User: The target is a methyl-accepting chemotaxis protein from Treponema phagedenis.

Target sequence: MSYKLSKKSEGLLQASSIIQNIASQTNLLAMNASIEAAHAGDSGKGFAVVAGEIRKLANETTIHGMEIAKILKETSEIINALKDSGKMAEQVFGSVFNLTNRFSTGKSYYAGNTRTEQT

Starting binder: MSPSEPEESEEEEAEEEEERVEEAAEMLIRFLKIDIKALKALTSATKNPKEKKKAQKLIKALEKLLERAEATRKKSH

Predicted structure:
């Protein structure tokens, strides 16, 4: 689960970066379209409206692409923390086991099932 | 069984993150479709062949990216 989710998140993060780049290029194309529309005068009025809307949508895509990237980056951090927690629990268990051996077997293990008590 | 709780808690947290990833995929798909629609409108309206060709290239790139994002959402296969 964790590996598959991490790979999915990485793929979406890459896609978010690509869409932000393409949205930037779309904004530039829309600006060029606005210039052409201005040169066309009355013949370019419909085109000018389309160019303006495209530029607005490109800006929105950039903003939301950044939002998507933030979500996915936060998710990757949480996934990594989950992995580290599993590894840390393993290390803590080993450390406590070593301490238990030094003092005797009185302290049993968390895993324990229980850990009911050990004599 | 003293806690199986750490394991269940991790699974619940992982499930929450999976939902966040699915939400991000849906947002990405929505904005891919918007940008594709915008670029298609540009290619229909522009008289500049250089700009039309650039927009068509970006449309193809976005369509490929949309296909990937849709597959991620559906868990295709």

Every structure, gain, loss and neutral result here is a computational estimate, not a measurement.

What does the binder mutation A55→F do?

Expert: A55→F is predicted to bind far worse than the starting design, our initial reference. A55, on helix 2, only grazes target L29, and with phenylalanine the binder cannot be placed reliably. The ring may need more room than this spot offers.

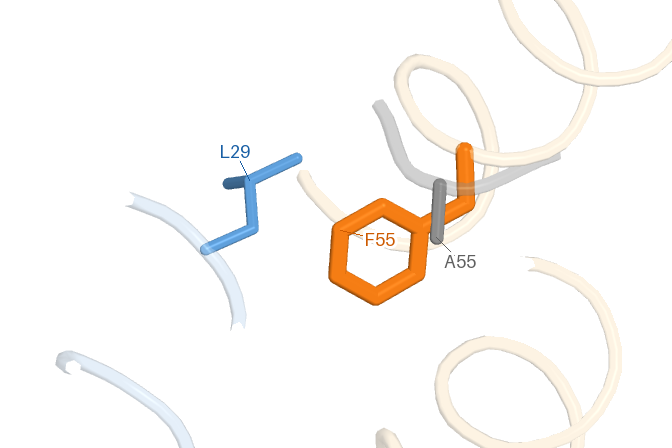
A55→F beside target L29, with the old side chain gray, the new one orange and the target blue. Only one of the repeated predictions is pictured each time, with dashes for its possible hydrogen bonds; the discussion ignores those that don't recur across predictions.

User: What about D35→V?

Expert: This variant is expected to be a much weaker binder. D35, on helix 1, hydrogen-bonds to target T26. Valine's side chain cannot make that bond, which may be why no dependable binding arrangement emerges.

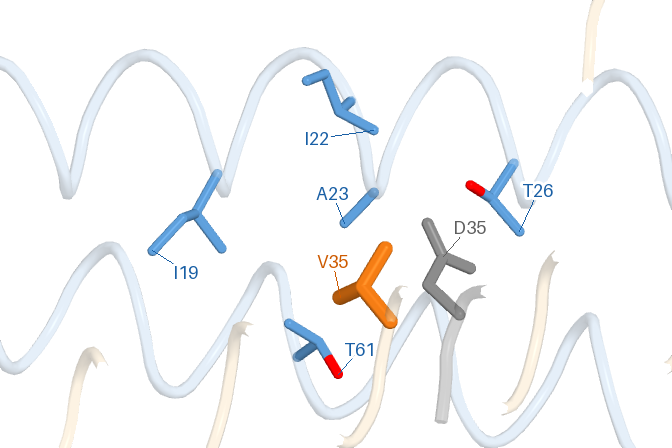
D35→V with target I19, I22, A23, T26 and T61.

User: And A14→E with A38→V?

Expert: The pair is inferior by the score. On helix 1, A14 brushes target L5 and L82, while A38 rests against target I54. The variant's placement is uncertain. Branched valine could crowd I54, but the two mutations are not separated here.

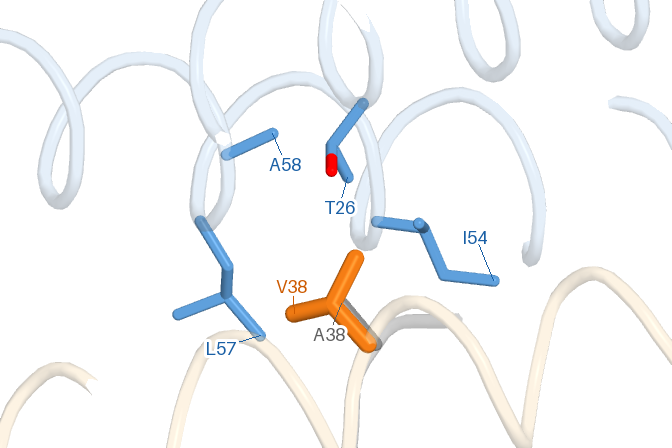
A38→V with target T26, I54, L57 and A58.

User: How does A24→L fare?

Expert: It is less likely to bind, by the model. A24, on helix 1, sits against target L72, and leucine leaves the docking unresolved. A methyl group probably fits where a longer hydrophobic chain does not.

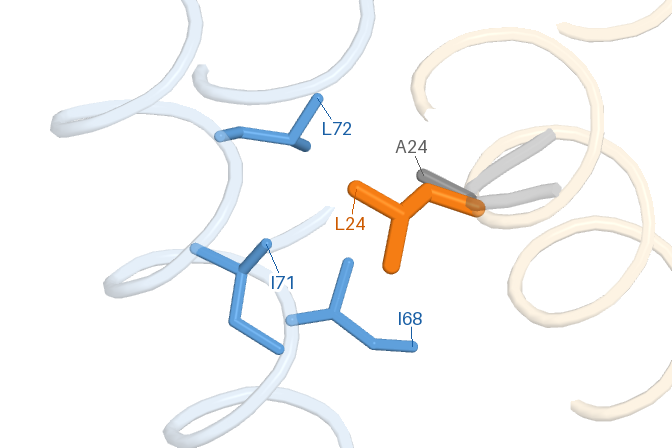
A24→L with target I68, I71 and L72.

User: What happens with M27→F and L28→H?

Expert: Predicted binding is far worse. On helix 1, M27 contacts target I68, and L28 nestles among target A15, S16, I19 and I68. The variant yields no trustworthy complex. Polar histidine plausibly suits this greasy patch poorly, though phenylalanine may contribute.

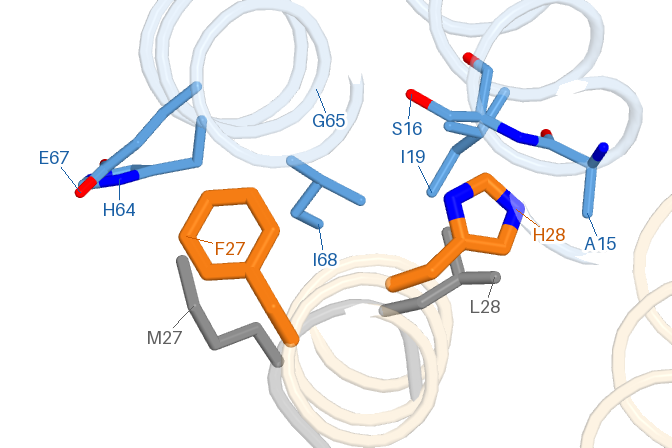
L28→H and M27→F, laid onto the earlier design's pose, with target residues including A15, S16, I19 and I68.

User: What about A41→M with L58→T?

Expert: That combination is far inferior by the score. A41, on helix 1, scarcely reaches target V50, whereas L58, on helix 2, lies against target I22 and Q25. The new contacts are uncertain. Shorter, polar threonine might give up hydrophobic packing, or methionine might add awkward bulk.

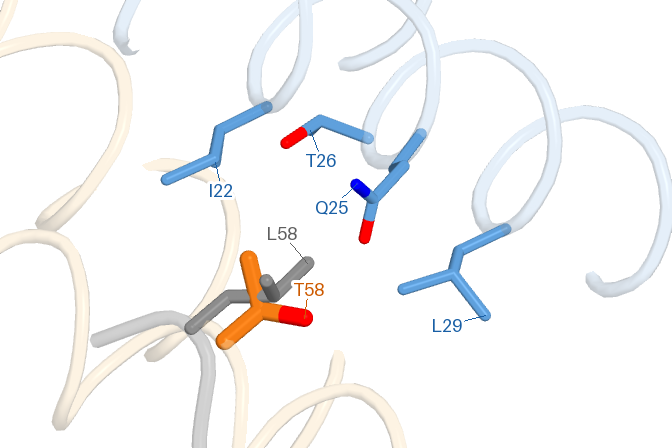
L58→T with target I22, Q25, T26 and L29.

User: And V21→Q with L62→M?

Expert: The model makes this variant much less likely to bind. V21, on helix 1, fits among target L5, K8, L72 and T75, and L62, on helix 2, meets target I22. No clear binding mode remains. Burying glutamine's amide could be costly, although its effect is not isolated.

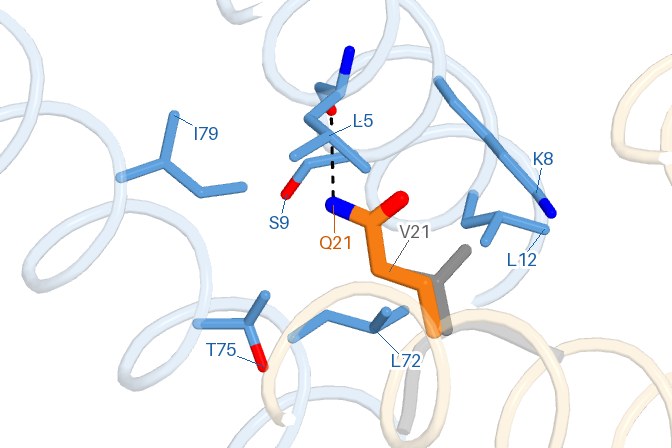
V21→Q with target residues including L5, K8, L72 and T75.

User: What does K75→E do?

Expert: K75→E is predicted to bind better, and this variant becomes the reference. Neither residue at this helix 2 position contacts the target steadily. Elsewhere, binder E17 gains packing against target T75, and binder D35 against target A23. Negative charge might suit the target's lysine-rich N-terminus, but no direct contact explains the gain.

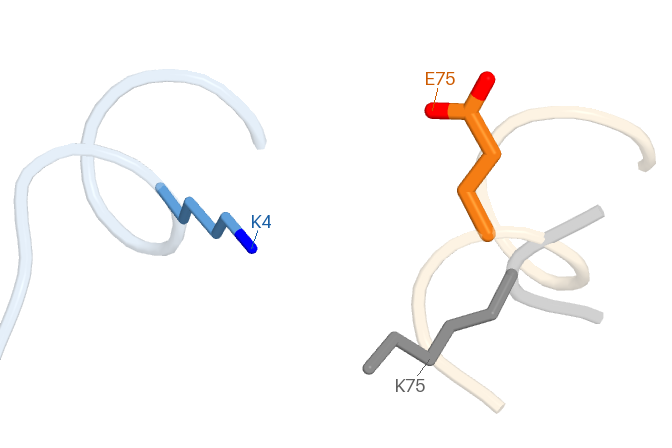
K75→E with target K4.

User: How about E13→R with T72→I?

Expert: This is expected to be a stronger binder, so both mutations join the reference. On helix 1, E13 only skims target L82, while R13 lies against target I78 and L82. On helix 2, T72 contacts target K8, and I72 adds target G11 and L12. Binder L28 also picks up target L12 and S16. Broader nonpolar contact probably helps, though neither mutation can be credited alone.

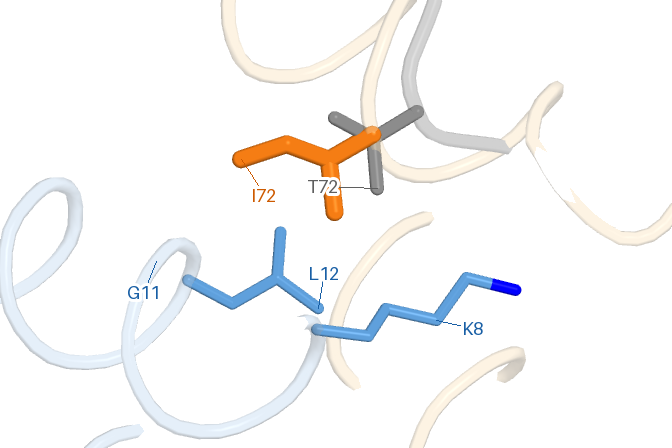
T72→I with target K8, G11 and L12.

User: And K54→I with L62→I?

Expert: By the score, the variant is far inferior. On helix 2, position 54 keeps touching target L29, and position 62 keeps target I22 while adding I19. Binder N48 gains a hydrogen bond to target E36, but binder E51 also approaches that acid. Charge repulsion or isoleucine's lower helix preference could outweigh the added contacts.

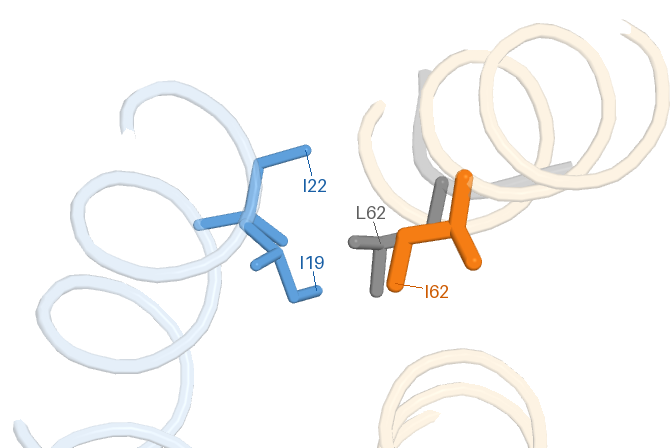
L62→I with target I19 and I22.

User: What about A25→I with A38→M?

Expert: A much weaker binder is expected. These helix 1 alanines sit against target L12 and I54 respectively, and the variant cannot be docked with confidence. Either larger side chain might hold the helices apart.

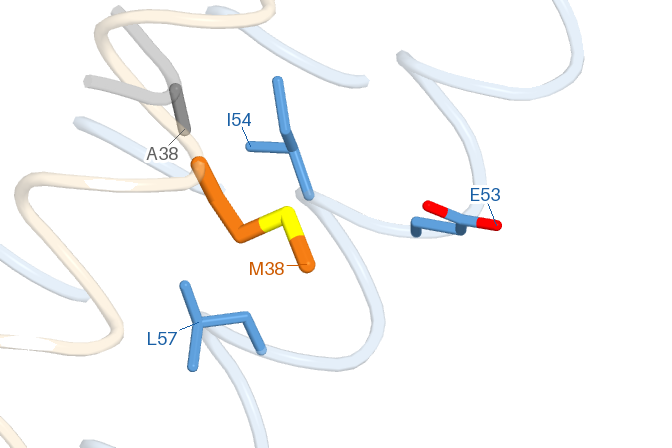
A38→M with target E53, I54 and L57.

User: How does E18→L fare?

Expert: It is predicted to bind far worse. Glutamate and leucine both lean on target L5 from helix 1, so the contacts do not explain the drop.

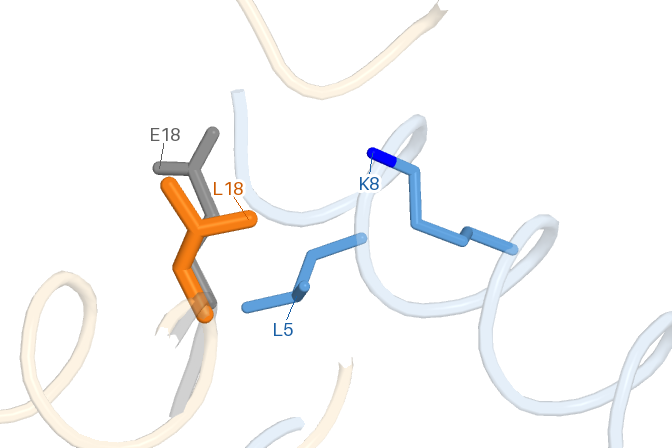
E18→L with target L5 and K8.

User: And A14→K with A25→L?

Expert: Binding is much less likely, by the model. On helix 1, position 14 trades faint contact with target L5 and L82 for faint contact with S2 and L5. Position 25 still meets target L12, but binder L28 loses target L12, S16 and I68. The larger leucine may displace its neighbor, though lysine could also matter.

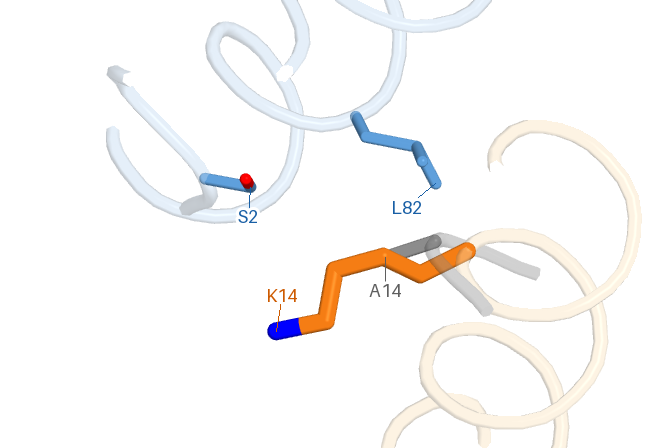
A14→K with target S2 and L82.

User: What does A38→K do?

Expert: A38→K is far inferior by the score. Alanine's contact with target I54 gives way to lysine lying along target L57 and forming a salt bridge with target E60. Despite some gains elsewhere, binder L28 loses target L12 and S16, and binder F31 loses target T61. The salt bridge apparently cannot compensate for bulk here.

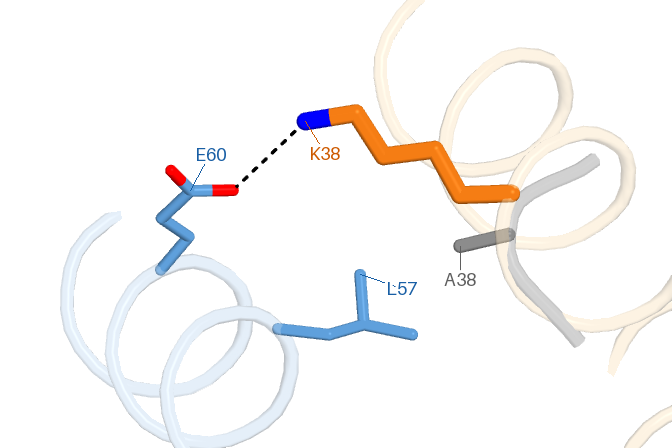
A38→K with target L57 and E60, the old binder laid onto the new pose.

User: What about D35→Y with I72→N?

Expert: The pair is expected to give a far weaker binder. In the reference, D35 touches target A23, T26 and T61 and hydrogen-bonds to T26, while I72 covers target K8, G11 and L12. The variant has no reliable placement. Tyrosine may overfill its site, and asparagine may sacrifice hydrophobic contact.

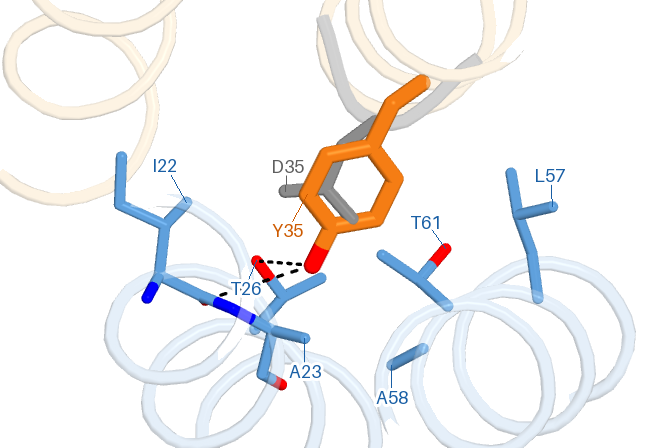
D35→Y with target residues including A23, T26, L57 and T61.

User: And A41→E?

Expert: Predicted binding is about the same, and the reference stays. A41, on helix 1, lightly brushes target I54, whereas E41 sits near the like charge of target E53. Binder D35 switches its hydrogen bond from target T26 to T61, and packing is both gained and lost elsewhere. These shifts may cancel out.

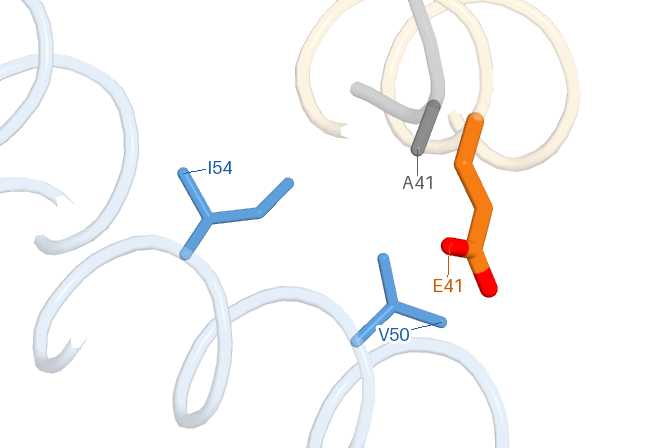
A41→E with target V50 and I54.

User: How about E17→Q with L62→Y?

Expert: This variant is predicted to bind worse. Q17, on helix 1, preserves the hydrogen bond to target T75 and the packing against T75 and I78. Y62 keeps target I22 and adds a hydrogen bond to target T26. However, binder L28 loses target L12 and S16, and binder F31 loses target T61. The ring may shift the interface, but the lost charge at 17 could also count.

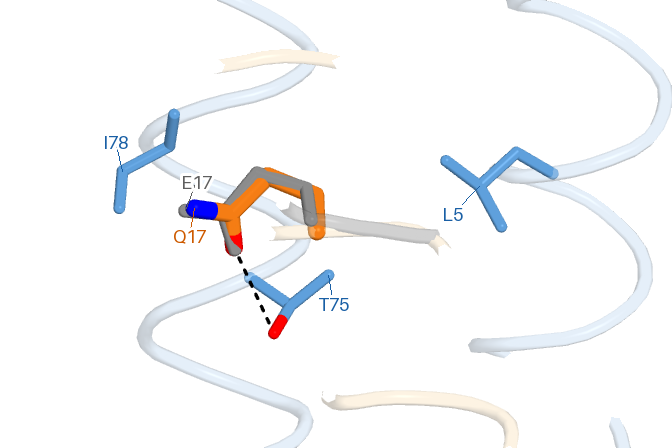
E17→Q with target L5, T75 and I78.

User: What happens with A14→E and A38→G?

Expert: The variant is superior by the score and becomes the reference. E14 stays peripheral, brushing target M1 and S2 as well as L5 and L82. G38 only grazes target I54, where alanine packed. Binder V21, F31 and D35 gain target L72, E60 and L57 respectively, while binder L28 loses target L12 and S16, and D35 loses its bond to target T26. A14→E was inferior alongside valine at 38, which suggests glycine lets the helices settle closer, although that comparison involves a different reference.

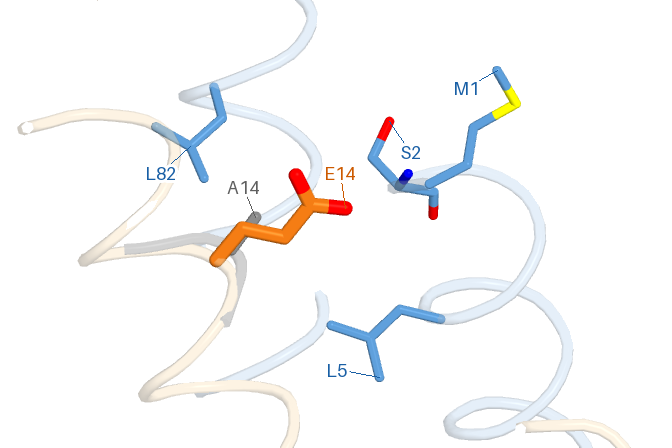
A14→E with target M1, S2, L5 and L82.

User: Which design is best overall, and what does this target want?

Expert: The best carries E13→R, A14→E, A38→G, T72→I and K75→E. It is predicted to bind far better than the start, with a confidently modelled interface.

Final binder: MSPSEPEESEEEREEEEEERVEEAAEMLIRFLKIDIKGLKALTSATKNPKEKKKAQKLIKALEKLLERAEAIRKESH

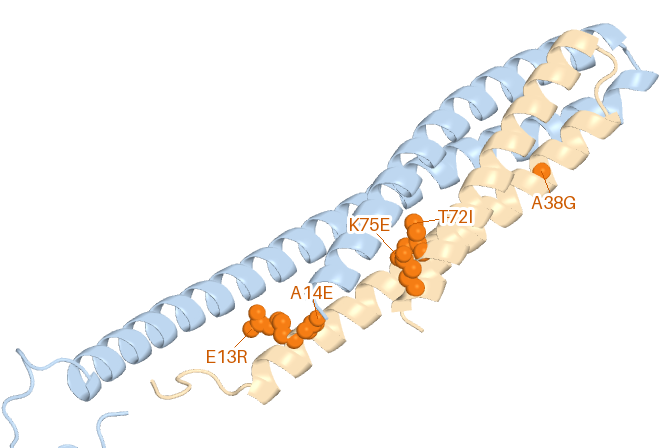
The final complex, with the target pale blue, the binder pale orange and side chains that differ from the start as orange spheres.

The predictions favor a long hydrophobic face spread over both binder helices. V21, M27, L28, F31, L32, L39 and L42 carry much of it on helix 1, with L58, L62, L65 and I72 on helix 2. Polar links complete it: binder E17 to target T75, binder R20 to target E74, binder D35 to target T61, and binder R68 to target Q14.

They also favor small residues at binder positions 24, 38 and 55, and probably 25, along with aspartate at 35 and glutamate at 18 and 75. Avoid bulk at those small sites and, on the evidence of paired mutations, polar replacements at 21, 28, 58 and 72. An extra salt bridge or hydrogen bond need not improve predicted binding when the surrounding packing shifts.